Side-chain swaps in a nanobody against DndE

The target was DndE, a DNA sulfur modification protein from Gammaproteobacteria. Its site was a largely helical, hydrophobic surface with a few polar and charged residues, and the binder was a nanobody of 119 residues.

Target sequence: MNVFPHKFKISASSTAKLKYLKSKTGLTPNILSRFAIALALADENGLGNASVSDLDGQEFNAPTLFGEHLDIYEALLRQFTHQSALEWDPVRHVASLIEVGLHKMGHVRSLKDVALLIGSK

Starting nanobody: DVQLVESGGGLVQAGGSLRLSCAASGFTLSDLMMYWGRQAPGKGREWVSGILLSRRLKYYADSVKGRFTISRDNAKNTLYLQMNNLKPEDTALYYCARDEFPGDNRFYWGQGTQVTVSS

Modelled complex:
């Protein structure tokens, strides 16, 4: 049985982007990362050829990254890997999804912009 | 202040269908990520399905995939779970839940509606 990791690392560039977004929105990196993952998973093009070779940025324990949503995000990731015919590599997939999702948040300047992007009013 | 009220549960024979509803008051469903969970007697709560990013992202537990469909009607401020081909193992108290974004990482739960599937 493939298990969900206890730790996740992201890229240095994602770490810098999360710091910037925190300064603009007031949201913590773990919350921003969850939105980034959800935005990337909702994209019809998936990850494309995205691959994160740099895992030298921020490290999260899984409970810190996902909070009470851990089971839901694990289920979403398993659904994604099955639908995409990918091998189970959650550390790299999560890092890649965060990076893709953060690109989608490139024009976010405030909490209101986050709400508009994810469909909240 | 805000409430989630589930309905549509009942007794049904295996192979049957039910449609659960979750009516929201005090907030608008389109602003929230919404979920269905269930708890069978003597077992812990488990997630059944979720609808995120308005309607762009849905998830289903493996045990219900292909049989259950989550949806919402923003005009009626109501979340739905269509349950088809019900099995005795689907017997549980079914809850809708929401989280507050950008919130406190907590889930807010309704009181639940009982679904009982007889063999």
């Amino acid at each position: 049985m493939n298990v969900f990791p206890h730790k996740f690392k992201i890229s240095a560039s994602s770490t810098a982007k999360l710091k910037y977004l925190k300064s603009k929105t007031g949201l913590t990196p773990n919350i921003l990362s969850r939105f980034a993952i959800a935005l990337a998973l909702a994209d019809e093009n998936g990850l494309g050829n995205a691959s994160v070779s740099d895992l030298d940025g921020q490290e999260f324990n899984a409970p810190t990254l996902f909070g009470e949503h851990l089971d839901i995000y694990e289920a979403l990731l398993r659904q994604f890997t099955h639908q995409s015919a990918l091998e189970w590599d959650p550390v790299r997939h999560v890092a890649s999804l965060i990076e893709v999702g953060l690109h989608k948040m490139g024009h976010v300047r405030s909490l209101k912009d986050v709400a508009l992007l994810i469909g909240s009013k | 202040d805000v409430q989630l009220v589930e309905s549509g549960g009942g007794l049904v024979q295996a192979g049957g269908s039910l449609r659960l509803s979750c009516a929201a008051s005090g907030f608008t469903l389109s602003d929230l990520m919404m979920y269905w969970g269930r708890q069978a007697p003597g077992k812990g709560r488990e997630w059944v399905s979720g609808i995120l990013l308005s309607r762009r992202l849905k998830y289903y537990a493996d045990s219900v995939k292909g049989r259950f469909t989550i949806s919402r009607d923003n005009a009626k401020n109501t979340l739905y779970l269509q349950m088809n081909n019900l099995k005795p193992e689907d017997t549980a108290l079914y809850y809708c839940a929401r989280d507050e974004f950008p919130g406190d990482n907590r889930f807010y739960w309704g009181q639940g509606t009982q679904v009982t599937v007889s063999s």

Numbering runs sequentially along each chain rather than by an antibody scheme, and residues belong to the binder unless labelled as the target's. At the start, CDR1 touched target F35 and I72, while CDR2 lay against target A38, L39, L41 and L76. CDR3 covered a hydrophobic patch around target V114 and also reached target R34, E68 and H69.

Each mutant was made from the best design so far, called the working design, and compared with it. All structures and binding effects were computed, not measured, and may be mistaken.

1. The predicted consequence of Y59R and G103E was roughly preserved binding. In CDR2, Y59 had rested against target I72, A75 and L76. Arginine kept the contact with target L76 and hydrogen-bonded to the backbone of target L41, perhaps offsetting the lost packing as the pose shifted. In CDR3, G103 had grazed target I31, and glutamate found no steady partner. Neither swap was kept.

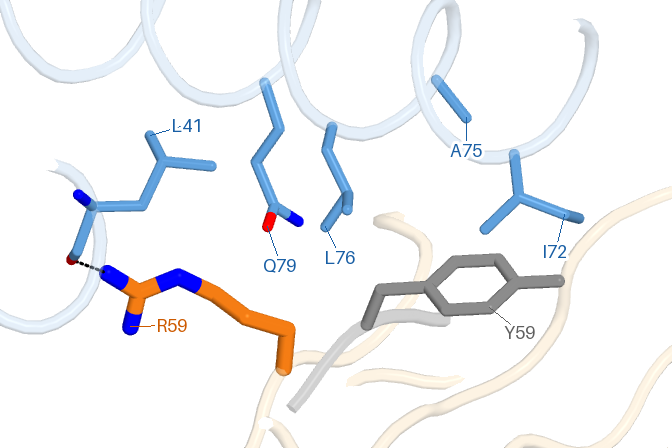
Y59R near target L41, I72, A75 and L76, with the old side chain gray, the new one orange and target residues blue. These views use one predicted model apiece and draw its polar contacts as dashes; the description keeps to bonds found in a majority of the models.

2. Adding Y59L and G103F was expected to make binding far weaker. The mutant could not be placed reliably on the target, so its contacts were unknown. Leucine lacks the reach and hydrogen-bonding ability that tyrosine and arginine share, while a rigid ring at 103 may have fitted less easily than glycine or glutamate.

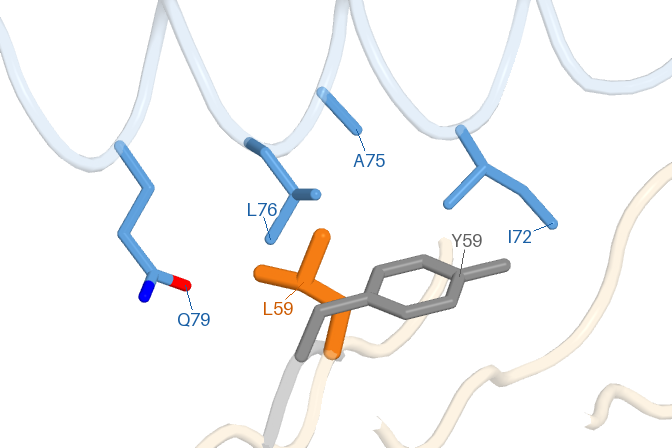
Y59L beside target I72, A75, L76 and Q79.

3. Carrying M33K and S54R, the binder was predicted to bind far worse than the working design. M33 in CDR1 had leaned on target F35, and S54 in CDR2 had brushed target I118. No dependable pose emerged, but both swaps risked burying a positive charge against hydrophobic residues.

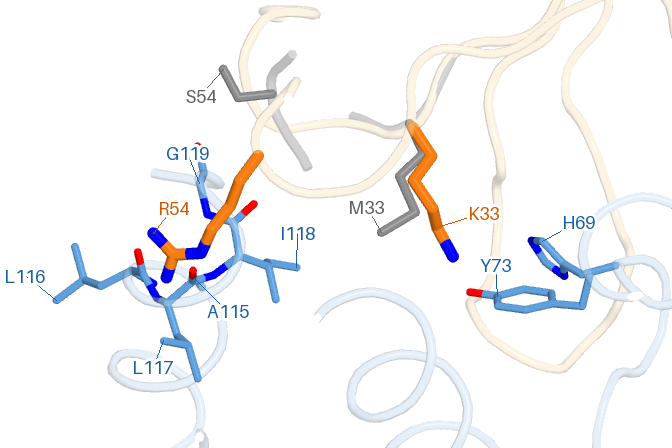
S54R and M33K, laid onto the working design's pose, with target H69, Y73, L117 and I118.

4. Computed affinity following P102D and F107D fell sharply. In CDR3, P102 had touched target L111, while F107 had packed against target E68, H69 and I72. The new arrangement was uncertain. Aspartate offers little hydrophobic surface, and at 107 it might also have been repelled by target E68.

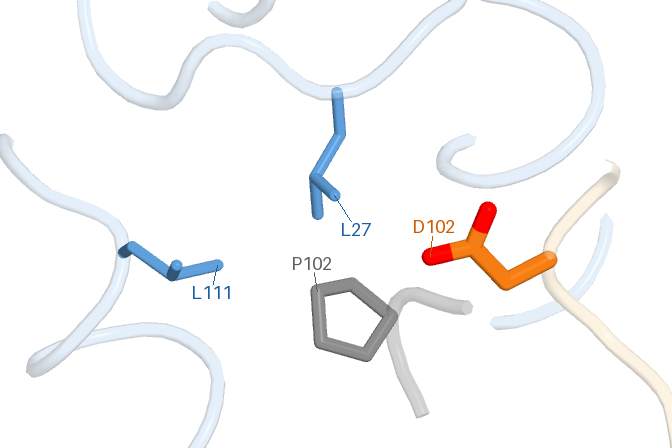
P102D, laid onto the working design's pose, near target L27 and L111.

5. D99L and F101M, applied to CDR3, yielded a looser predicted binder. D99 had hydrogen-bonded to target H69, and F101 had nestled among target L27, F35, V114 and I118. Leucine cannot form that side-chain bond, and flexible methionine may fill the patch less well than a ring. Without a trustworthy pose, both explanations remained open.

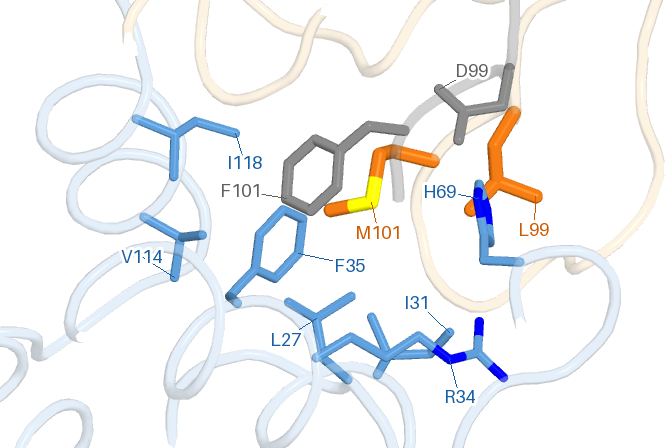
F101M and D99L with target L27, F35, H69, V114 and I118.

6. The modelled consequence of R106G and F107D was weakened binding. R106 had only skimmed target E68, and the mutant's contacts were unresolved. Removing a positive charge and adding a negative one near that glutamate probably suited it poorly, and the F107 ring was again missing.

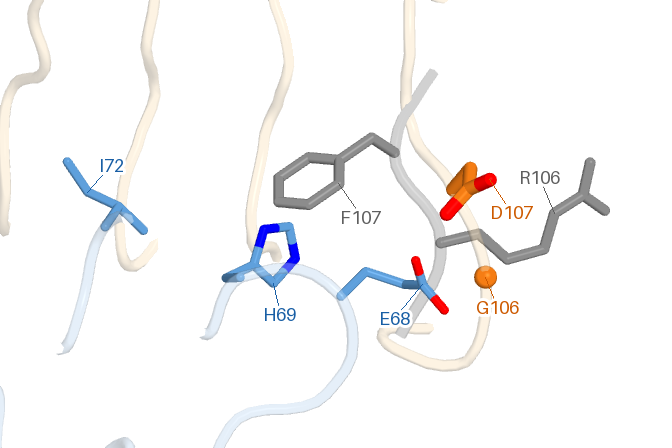
F107D and R106G beside target E68, H69 and I72.

7. Adding L32Y and F101E was predicted to make binding weaker. L32 in CDR1 had no steady contact to lose, whereas F101 had occupied a hydrophobic patch where a carboxylate would be costly to bury. That made F101E the likelier cause, although the swaps were not separated and no clear pose was obtained.

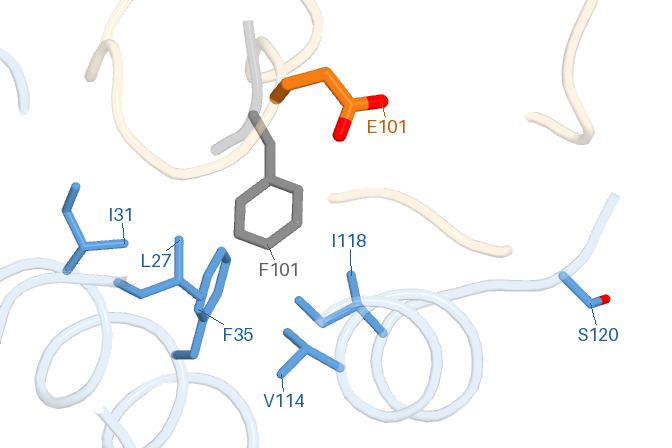
F101E among target L27, I31, F35, V114 and I118.

8. Carrying Y35M and L53W, the binder was expected to bind far worse. Y35 in CDR1 had contacted target I72, and L53 in CDR2 had fitted against target A38, L39 and I118. The mutant's placement was doubtful. Tryptophan may have been too large for the leucine's space, and methionine gave up an aromatic face.

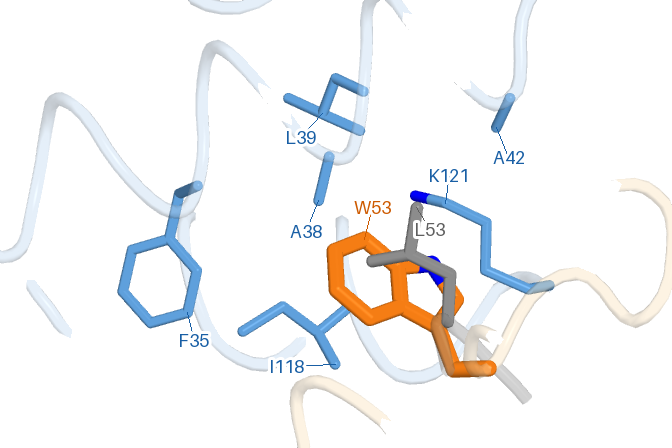
L53W against target F35, A38, L39 and I118.

9. Predicted affinity following D31S and R55S increased. Neither position, in CDR1 and CDR2 respectively, touched the target steadily before or after. Elsewhere, L32 gained packing on target F35, M33 moved from target F35 to target Y73, and L52 met target L76, while D99 lost its hold on target H69. The effect therefore seemed indirect, perhaps because small, neutral serines let the loops settle differently. This mutant became the working design.

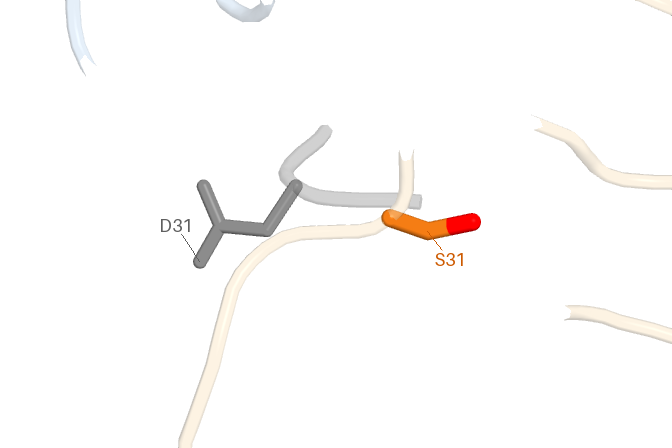
D31S, with the old binder laid onto the new pose and no target residue close enough to draw.

10. L32T and R106Q, applied to this new working design, yielded a far looser predicted binder. L32 had been packing against target F35, and R106 against target E68. No reliable complex was modelled, but threonine offers a phenyl ring less hydrophobic surface, and glutamine lacks the charge that complements glutamate.

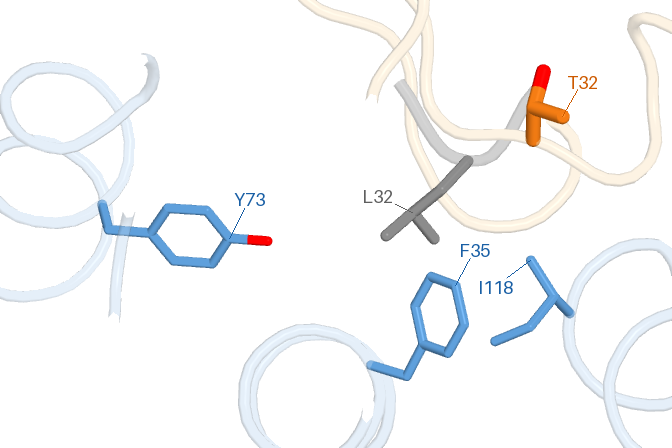
L32T near target F35, Y73 and I118.

11. The computed consequence of L52F and N105Y was greatly weakened binding. L52 in CDR2 had touched target L76. N105 in CDR3 had hydrogen-bonded to target N30 and R34 and, backbone to backbone, to target E68. Either new ring could have crowded its surroundings, though the pose was too uncertain to show this.

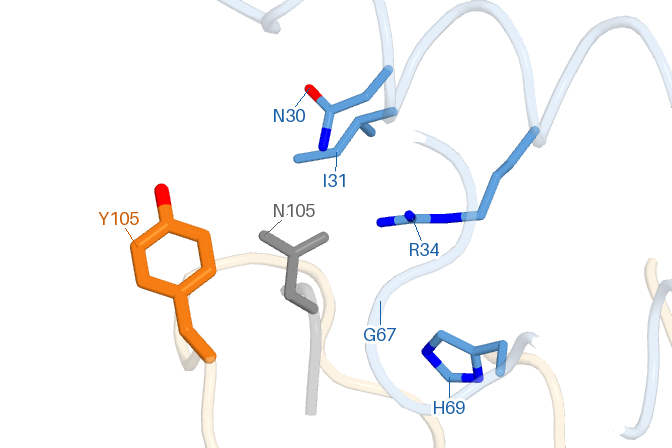
N105Y, laid onto the working design's pose, near target N30, I31 and R34.

12. Adding L57I and F107S was expected to make binding much weaker. L57 in CDR2 had lain against target L41 and L76, and F107 against target E68 and H69. The new contacts could not be assigned. Isoleucine changed mainly the branching, so loss of the ring was the stronger suspect, in keeping with mutants 4 and 6.

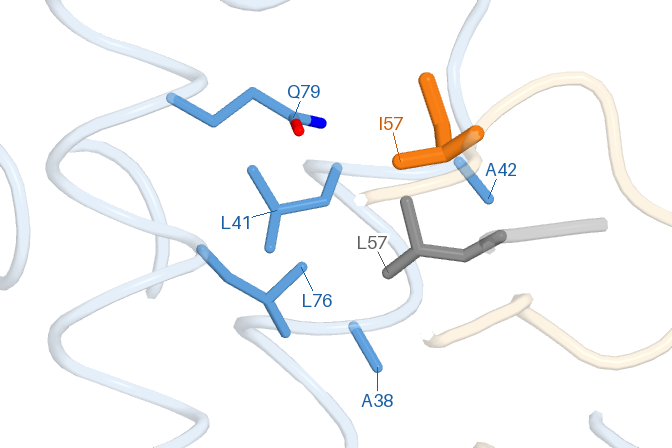
L57I beside target A38, L41, A42 and L76.

13. Carrying L52S and N105G, the binder was predicted to bind far worse. No convincing pose was found, but serine would cover target L76 poorly, and glycine has no side chain to bond with target N30 or R34. Shrinking this pair thus fared like enlarging it, suggesting that at least one position needed a close fit.

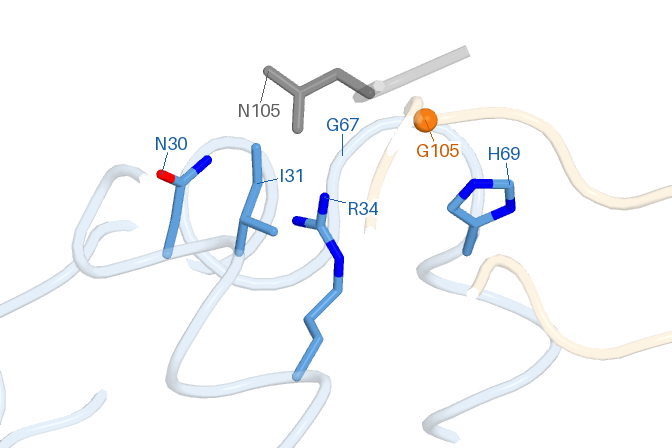
N105G with target N30, I31, R34 and H69.

14. Modelled affinity following L53Y and N105A dropped steeply. Alanine removed the amide that had faced target N30 and R34, while tyrosine brought bulk and a hydroxyl to a position beside target A38 and L39. Both changes echoed earlier losses, and with the pose unsettled neither could be singled out.

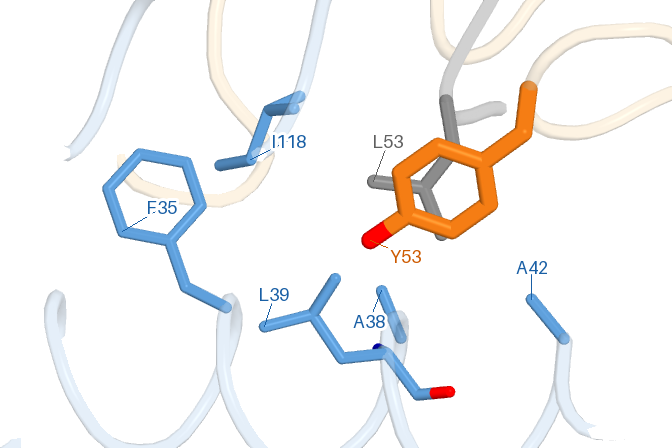
L53Y against target F35, A38, L39 and I118.

15. M33Q and R56I together yielded a looser predicted binder. M33 had packed against target H69 and Y73, whereas glutamine made no lasting contact. In CDR2, R56 had hydrogen-bonded to the backbone of target L117 and S120, and isoleucine instead touched target A42 and K121. L32, N105 and R106 also lost contacts. The new packing and a restored bond from D99 to target H69 apparently failed to compensate.

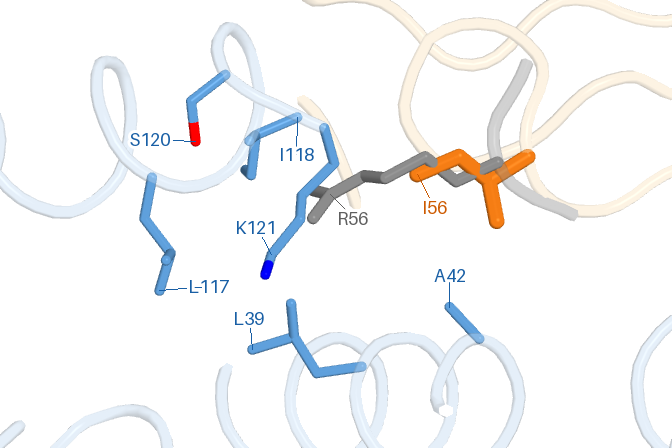
R56I near target A42, L117, S120 and K121.

16. The predicted consequence of L53W and K58T was severely weakened binding. K58 in CDR2 had made only glancing contact with target L76 and Q79, and the mutant had no well-defined pose. Every mutant with a large aromatic at 53 had now fared far worse, whatever its partner swap, which suggested limited room beside target A38 and L39.

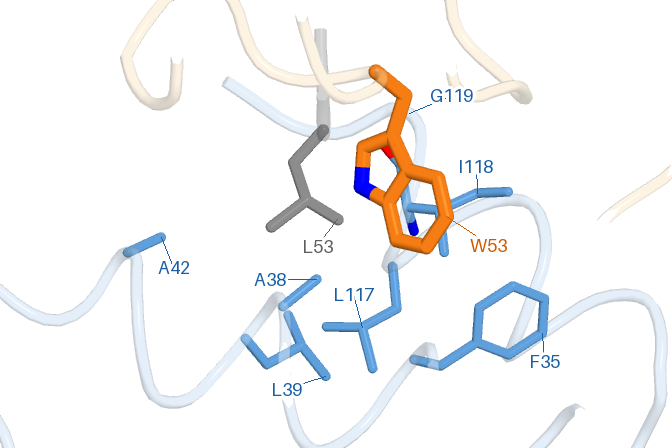
L53W, laid onto the working design's pose, with target A38, L39 and I118.

17. Carrying L57F and E100N, the binder was expected to bind better than the working design. Phenylalanine retained the contacts with target L41 and L76 and reached target F80, while position 100 in CDR3 still had no steady partner. M33 picked up target L76, L52 moved to target A38 and L41, and R56 lost its bonds to the target backbone. Broader hydrophobic packing was a plausible cause, though removing a charge may also have helped. Both swaps were carried forward.

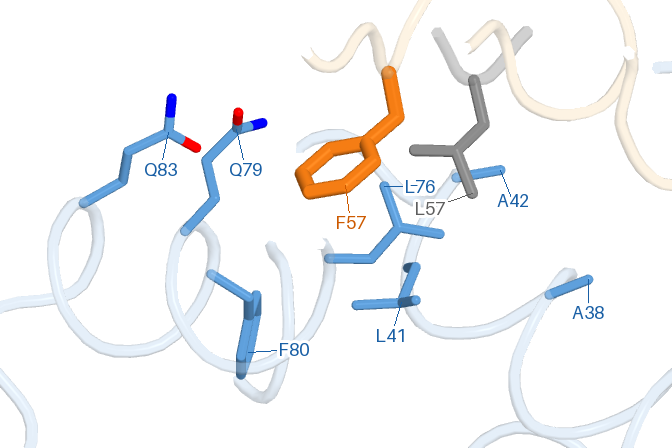
L57F among target L41, L76, Q79 and F80.

18. Computed affinity following F57K and P102L increased. P102 had by then been touching only target L27, and leucine extended this to target V114 and A115. Lysine gave up the ring's contacts and lay against target A42. The pose shifted, and framework R45 formed a salt bridge with target D71, while K58 lost a backbone hydrogen bond to target Q79. Better coverage by CDR3 may have outweighed the packing lost at 57, but neither swap was tested alone. Both were kept.

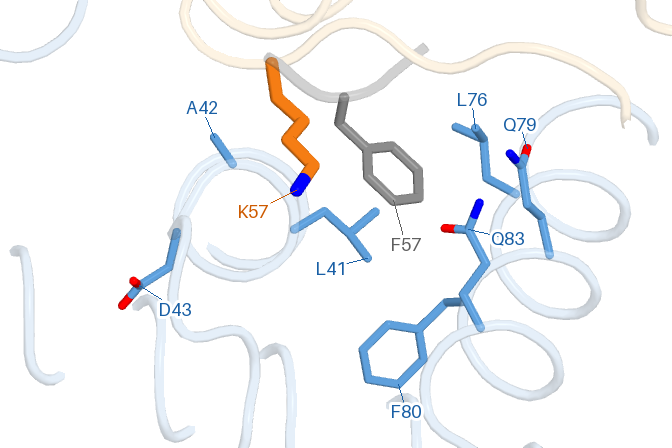
F57K near target L41, A42, D43, L76 and F80.

Mutant 18 was the best design overall and was predicted to bind far better than the start, with moderate confidence in its modelled interface. It carried D31S, R55S, L57K, E100N and P102L.

Final nanobody: DVQLVESGGGLVQAGGSLRLSCAASGFTLSSLMMYWGRQAPGKGREWVSGILLSSRKKYYADSVKGRFTISRDNAKNTLYLQMNNLKPEDTALYYCARDNFLGDNRFYWGQGTQVTVSS

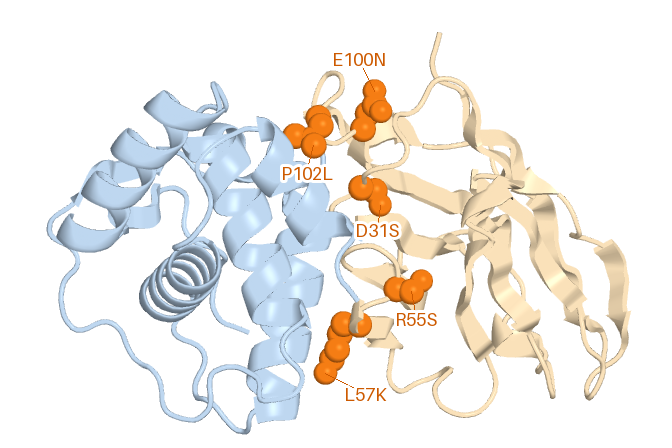
The final complex, with the target pale blue, the binder pale orange and side chains that differ from the start as orange spheres.

Against this target, the predictions favored well-fitted hydrophobic side chains. F101 and L102 covered the patch formed by target L27, I31, F35, V114, A115 and I118. Leucines at 32, 52 and 53 lined the helix running from target R34 to L41. M33, Y35, W47, Y59 and F107 supplied mostly aromatic surface for target H69, I72, Y73 and L76.

Around this core, the predictions favored polar groups with partners, such as R45 opposite target D71 and R56, which again bonded to the backbone of target L117 and S120. Small neutral residues suited positions 31, 55 and 100, and position 57 accommodated either a ring or lysine. Asparagine remained the preferred residue at 105, although in the final pose it only packed against target I31.

The predictions disfavored large aromatics at 53, loss of the ring at 101 or 107, polar replacements at 33, and acidic residues facing the hydrophobic patch. Because every mutant paired two swaps, these preferences were inferences, best supported at 53 and 107, where the same result recurred with different partners.